Side-chain swaps in a minibinder against a sulfur carrier protein

The target is the molybdopterin synthase sulfur carrier subunit from Bacillales.

Target sequence: MIRVLYFAGLRDLTGKPEEIIDRREWTVQGFMDWAKATYPEFGDKTVFVAINEEYARPDDVIQAGDTVAMIPPVSGG

Starting binder sequence: SLKELFEEAYSELEEVAENAEDEEDREAQERIAAQFAEEFVNNPEAVEEAEENPDEAEESLNRIIQAFRREGLREGQRAMMRLLLKVMEYLQ

In silico complex, binder last:
């Protein structure tokens, strides 16, 4: 299972601080596509994905037991 | 405790600076680590402020992460990302 943490303002979009997803493996790009389909407001936002403690690339693979964070760019306000 | 998380992260940043071989990297590492320390370690209200306004604390940590990233200081960036994730879990 993969645990997703939603950073600050992204929690408003999802309505939840975290989510558990029943997958053993997922590419970062696949996860981002799923997030955009699930929460359409992500589709017009630049976000970073971190796997555990590292920023990830779209072709990196999320493994079961990983913590994934969605992090917006620094907000200008 | 949240205070312990902040102090542990700062110790890690100091260790990275001590191990830097390039003086420009060491100076940048120390400067950004000092920014973190001022806001989170040497600020007696840091824990209360983070608990009262978690979104602001997370945004401040993100700014520090981006500062390390802009300087190419990968070890400092990782240390702060680790802290950010622990803080996000702690403050839920």

All structures and outcomes here are computed predictions, with no experiment to confirm them.

The first trial makes the swaps I65Y, L84F and L85F. In the starting binder, Ile65 rests on target Tyr55, Leu84 on target Phe7, and Leu85 on target Asn52 and Glu53. The result is a poorer predicted binder, so the start remains the working design. The variant cannot be placed reliably on the target. The added rings may crowd the interface together, but no single swap can be blamed.

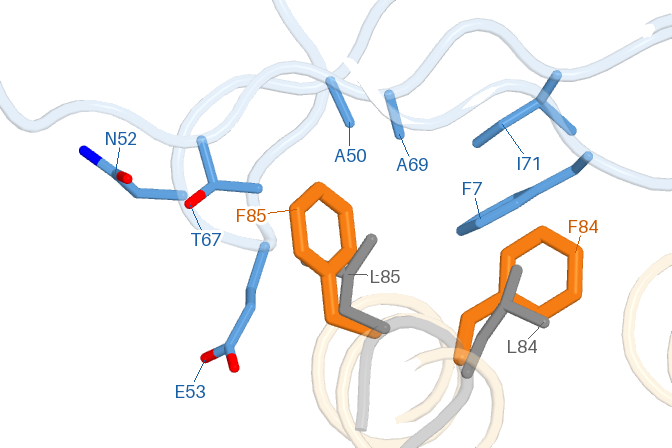
Binder swaps L85F and L84F, with old side chains in gray, new ones in orange, and target residues including Phe7, Asn52 and Glu53 in blue. These views use one predicted model apiece and draw its polar contacts as dashes; only those that persist from model to model count as bonds in the text.

The second trial, I65T, changes only the binder isoleucine that leans on target Tyr55. Predicted affinity is higher, and the swap enters the working design. Threonine lies against the same tyrosine. A smaller, more polar side chain may suit this spot, though the contact itself shows no clear cause.

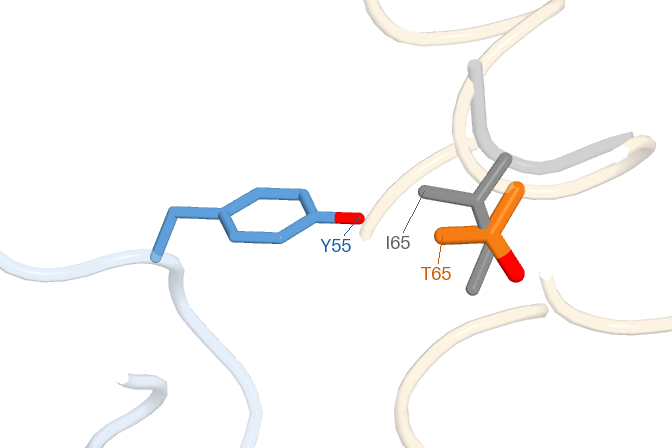
Binder swap I65T beside target Tyr55.

The third trial pairs Q66W with E89W. Binder Gln66 touches target Val74, while binder Glu89 lies against target Arg3 and Leu5 and forms a salt bridge with the arginine. The pair brings a predicted loss and is dropped. No dependable binding arrangement emerges, perhaps because tryptophan is too large for one or both sites.

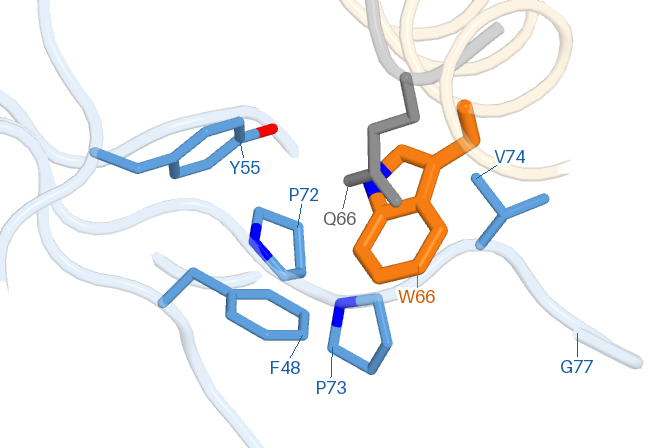
Binder swap Q66W with target Phe48, Tyr55, Pro72 and Val74.

The fourth trial, R78N, replaces a binder arginine that forms salt bridges with target Glu53 and Glu54. Predicted affinity is far lower, so the arginine stays. The binder's placement becomes uncertain. Asparagine is short and neutral, and this acidic patch probably calls for arginine's reach and positive charge.

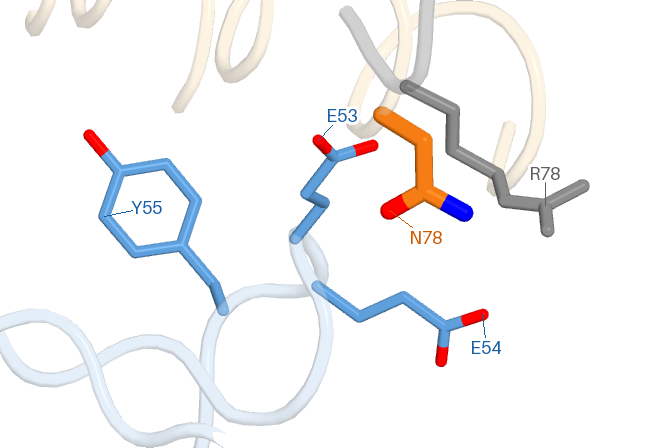
Binder swap R78N with target Glu53, Glu54 and Tyr55.

In the fifth trial, E89R reverses the charge of the binder glutamate that pairs with target Arg3 and touches target Leu5. Predicted affinity is about the same, and the working design stands. The new arginine still touches the leucine but brings positive charge close to target Arg3. The original salt bridge apparently contributes little.

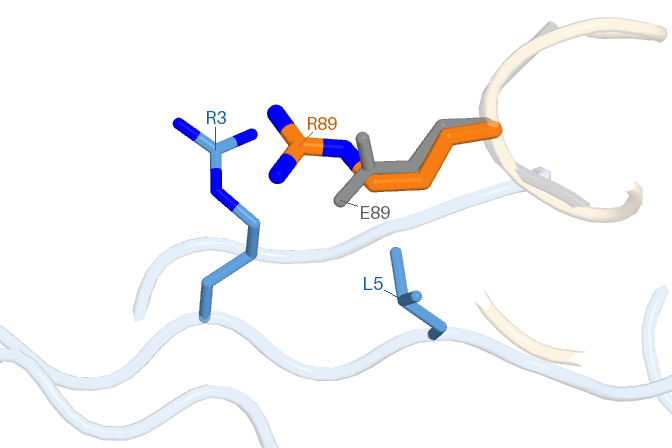
Binder swap E89R with target Arg3 and Leu5.

The sixth trial makes M88H, where the binder's methionine sits against target Leu5 and Phe7. This is a better predicted binder, and it becomes the working design. Histidine keeps those contacts and adds a hydrogen bond to the backbone of target Pro17. Elsewhere, target Phe7 loses binder Glu58, Glu59 and Asn62 as neighbors and gains binder Leu85, while Glu58 settles on target Ala8. The likely advantage is a ring that can both cover a nonpolar surface and satisfy a polar backbone group.

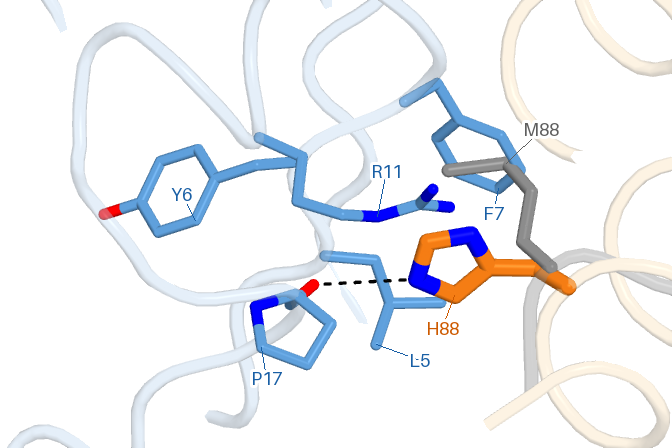
Binder swap M88H with target Leu5, Tyr6, Phe7 and Pro17.

The seventh trial combines D55N and Q66F. Binder Asp55 touches target Ala8 and forms a salt bridge with target Arg11, but also lies near the like charge of target Asp12. Binder Gln66 touches target Phe48 and Val74 and hydrogen-bonds to target Tyr55. The predicted gain is large, and both swaps are kept.

Binder Asn55 stays on target Ala8 and hydrogen-bonds to both Arg11 and Asp12 of the target, while binder Phe66 rests on target Val74. Binder His88 and Gln92 also gain hydrogen bonds, to target Arg11 and Glu18 respectively. Relief of charge repulsion and a more hydrophobic side chain at position 66 could each help, but their shares cannot be separated.

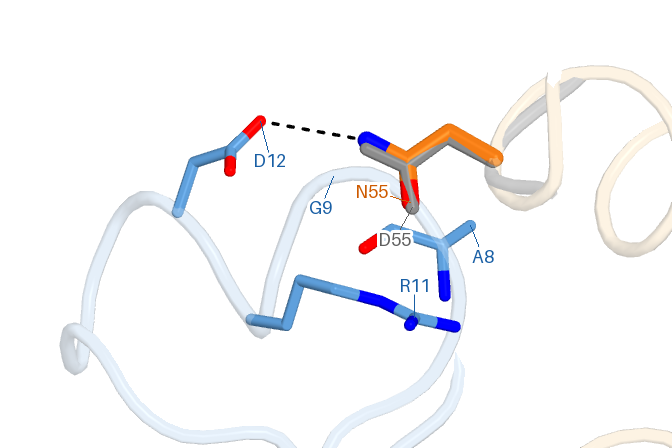
Binder swap D55N with target Ala8, Gly9, Arg11 and Asp12.

The eighth trial introduces P54Q, E59L and E89D. Binder Pro54 only grazes target Arg11, binder Glu59 hardly reaches target Ala8 and Gly9, and binder Glu89 pairs with target Arg3. Predicted affinity is higher, so all three join the working design.

Binder Gln54 now lies against target Arg11, and Leu59 against target Ala8 and Pro72. Binder Asp89 keeps the salt bridge, although it is near the negative charge of target Glu18. Binder Asn62 trades its hydrogen bond to the backbone of target Pro72 for one to target Tyr55 and meets target Ile71, while binder His88 loses its bond to target Arg11. Fuller packing at positions 54 and 59 is a plausible reason, though the gain belongs to the set.

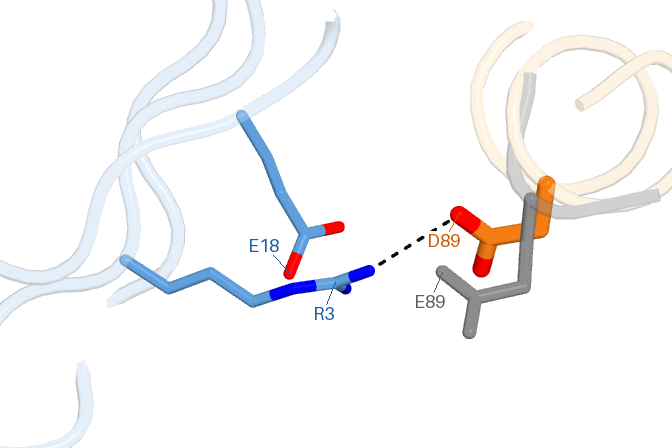
Binder swap E89D with target Arg3 and Glu18.

The ninth trial, F66Y, adds a hydroxyl to binder Phe66, which now sits against target Phe48 and Tyr55 and hydrogen-bonds to the latter through its own backbone. Predicted affinity is essentially unchanged, and phenylalanine stays. Tyrosine makes the same contacts, suggesting that the hydroxyl has little to do here.

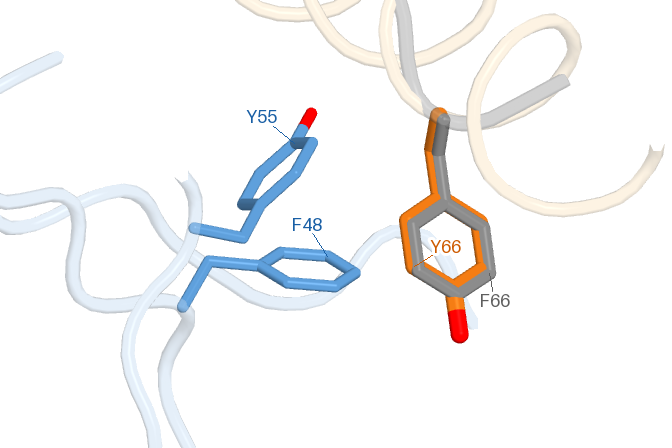
Binder swap F66Y with target Phe48 and Tyr55.

The tenth trial makes L85F alone, at a binder leucine touching target Phe7. There is no clear predicted gain or loss, and the swap is not kept. The ring reaches target Leu5, Phe7, Asn52, Thr67 and Ala69. There seems to be room for it, but wider contact does not necessarily raise predicted affinity.

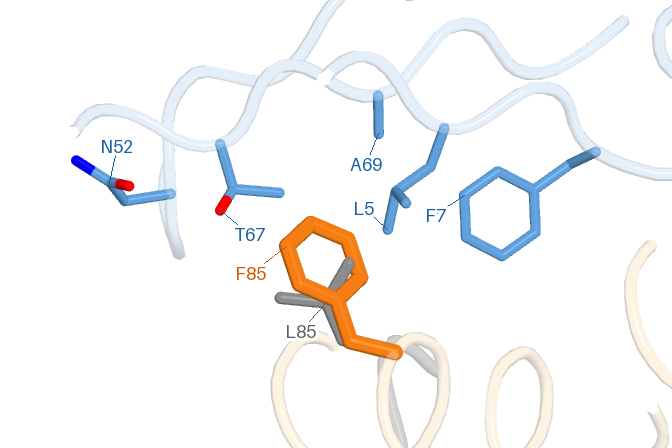
Binder swap L85F with target Leu5, Phe7, Asn52, Thr67 and Ala69.

The eleventh trial applies L59A, T65I and D89E. Binder Leu59 covers target Ala8 and Pro72, Thr65 meets target Tyr55, and Asp89 pairs with target Arg3 near target Glu18. A poorer predicted binder results, leaving the working design as it is. Alanine only brushes target Ala8, while the other new residues keep their predecessors' partners. Among the nearby rearrangements, binder Glu58 loses its salt bridge with target Arg11. Thinner packing at position 59 may contribute, as may the return of isoleucine, which fared worse than threonine earlier.

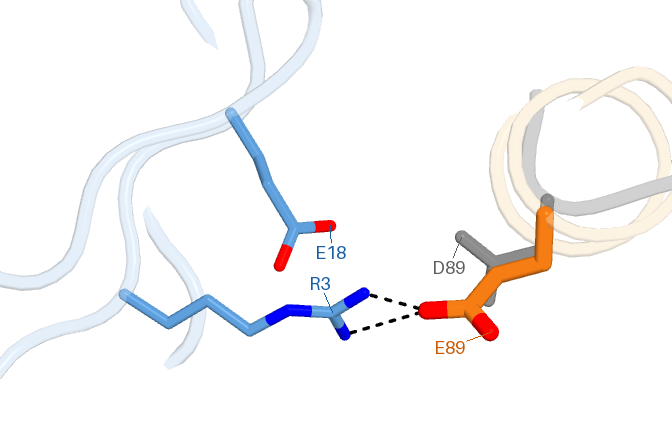
Binder swap D89E with target Arg3 and Glu18.

The twelfth trial, T65S, removes a methyl group from the binder threonine resting on target Tyr55. Predicted affinity holds about level, and threonine is retained. Serine hydrogen-bonds to the tyrosine instead, and binder Leu84 picks up target Ile71. Either small hydroxyl-bearing residue appears to suit position 65.

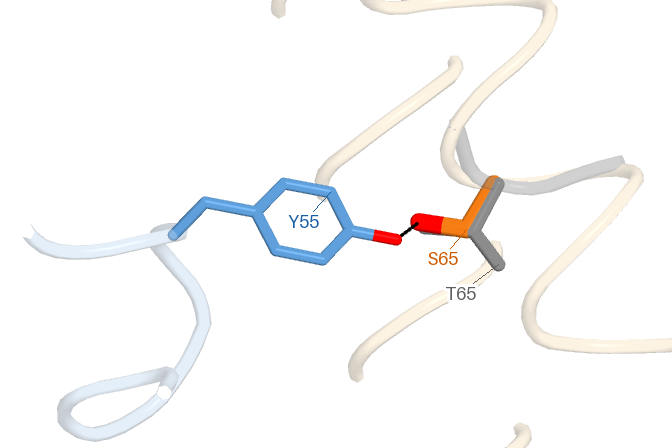
Binder swap T65S beside target Tyr55.

The thirteenth trial joins T65Y with H88F. Binder Thr65 touches target Tyr55. Binder His88 lies on target Leu5, Phe7 and Pro17 and hydrogen-bonds to the target backbone at Tyr6 and Pro17. A large predicted loss follows, and neither swap is kept. Both new rings retain the packing partners, but phenylalanine cannot make histidine's hydrogen bonds, and binder Leu59, Asn62 and Phe66 also lose interactions. The missing backbone bonds are a likely cause, possibly along with bulk at position 65.

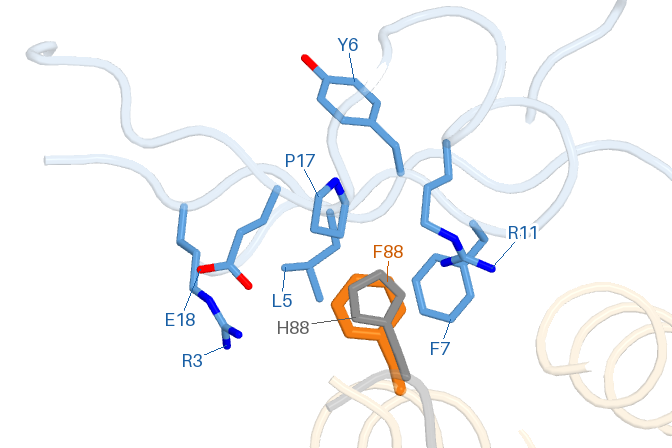
Binder swap H88F with target Leu5, Tyr6, Phe7 and Pro17.

The fourteenth trial makes R82Y and Q92L. Binder Arg82 lies along target Glu53 in a salt bridge, and the binder's terminal Gln92 touches target Pro17. The variant is a far poorer predicted binder and is set aside. Each new residue keeps its neighbor, but the salt bridge is gone, as is a hydrogen bond from binder Gln77 to the backbone of target Glu53. Losing positive charge at the acidic patch may again be costly, although the leucine could share the blame.

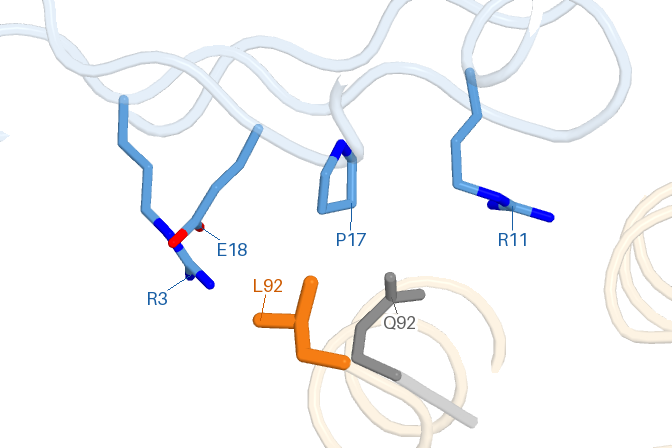
Binder swap Q92L with target Arg3, Arg11, Pro17 and Glu18.

The fifteenth trial brings Q54D, E58N and H88L. Binder Gln54 touches target Arg11. Binder Glu58 forms a salt bridge with that arginine, rests on target Phe7 and hydrogen-bonds to the backbone of target Ala8. Binder His88 covers target Leu5, Phe7 and Pro17 and bonds to the nearby backbone. Predicted affinity is much lower, and the working design is unchanged.

The binder shifts on the target. Its Asp54 finds no stable partner, Asn58 only skims target Ile71, Pro72 and Val74, and Leu88 lands on target Phe7 and Pro72. Binder Asn55 loses its contacts too. The polar interactions removed here probably help hold the binder in register, though no swap is isolated.

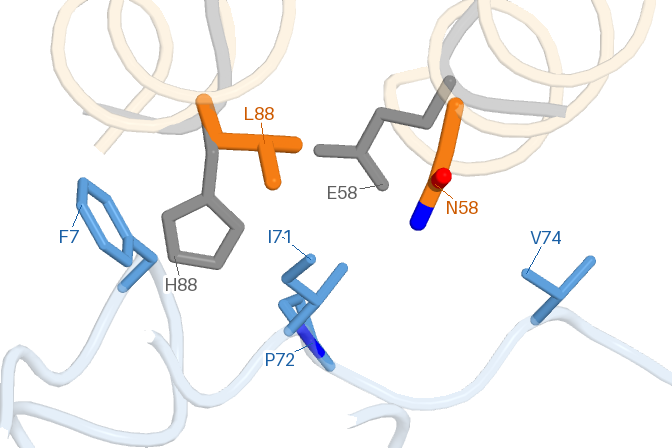
Binder swaps H88L and E58N, with the old binder overlaid on the new pose, beside target Phe7, Ile71, Pro72 and Val74.

The sixteenth trial couples L84F and Q92R, where binder Leu84 touches target Phe7 and binder Gln92 touches target Pro17. The predicted loss is large, and both are dropped. Binder Phe84 reaches target Ile71 as well as Phe7, while binder Arg92 pairs with target Glu18 but approaches the like charge of target Arg3. Binder Leu59 and Asn62 lose packing, and binder Phe66 loses its backbone bond to target Tyr55. Bulk at position 84 may disturb the neighboring helix, or the new charge may be unwelcome, and the contacts do not settle which.

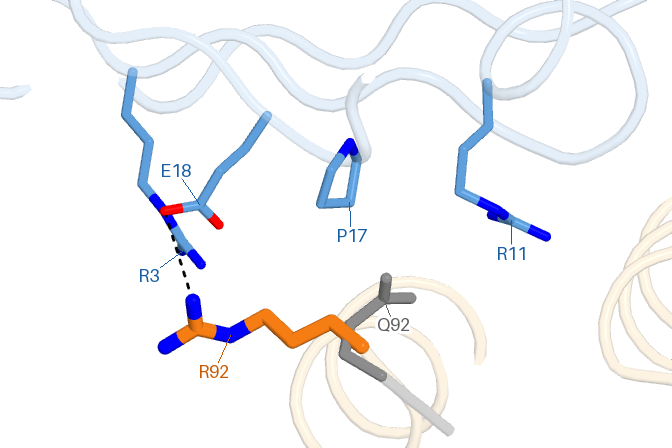
Binder swap Q92R with target Arg3, Arg11, Pro17 and Glu18.

The best design overall is the working design from the eighth trial, a far better predicted binder than the start, with a confidently modelled interface. It carries P54Q, D55N, E59L, I65T, Q66F, M88H and E89D.

Final binder sequence: SLKELFEEAYSELEEVAENAEDEEDREAQERIAAQFAEEFVNNPEAVEEAEENQNEAELSLNRITFAFRREGLREGQRAMMRLLLKVHDYLQ

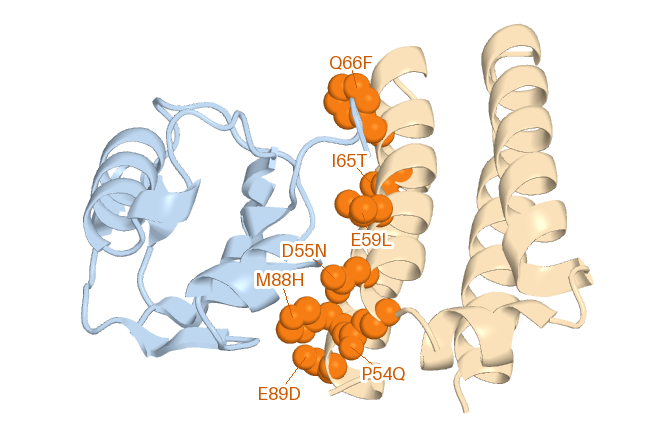
The whole final complex, with the target in pale blue, the binder in pale orange, and side chains that differ from the start as orange spheres.

For this target, the predictions favor a pair of binder helices that combine nonpolar packing with well-placed polar groups. On one helix, they favor neutral Asn55 beside the opposite charges of target Arg11 and Asp12, Glu58 reaching target Arg11 and the Ala8 backbone, and Gln54 and Leu59 filling in around them. Support for these comes from grouped swaps. Near target Tyr55, they favor threonine or serine at binder position 65 and phenylalanine or tyrosine at 66.

On the other helix, single swaps support binder His88, which covers target Leu5 and Phe7 while bonding to the target backbone, and binder Arg78, which faces target Glu53 and Glu54. Binder Arg82 probably helps at the same acidic patch. Binder Met81, never varied, supplies nonpolar contact along with Leu84 and Leu85. Position 85 also accepts phenylalanine, and position 89 tolerates either charge.

The predictions argue against removing positive charge opposite the acidic patch. On the evidence of combined swaps, they also disfavor a purely nonpolar residue at binder position 88, shortening 58 or 59, aromatic rings at 65 or 84, tryptophans at 66 and 89, and leucine or arginine at 92.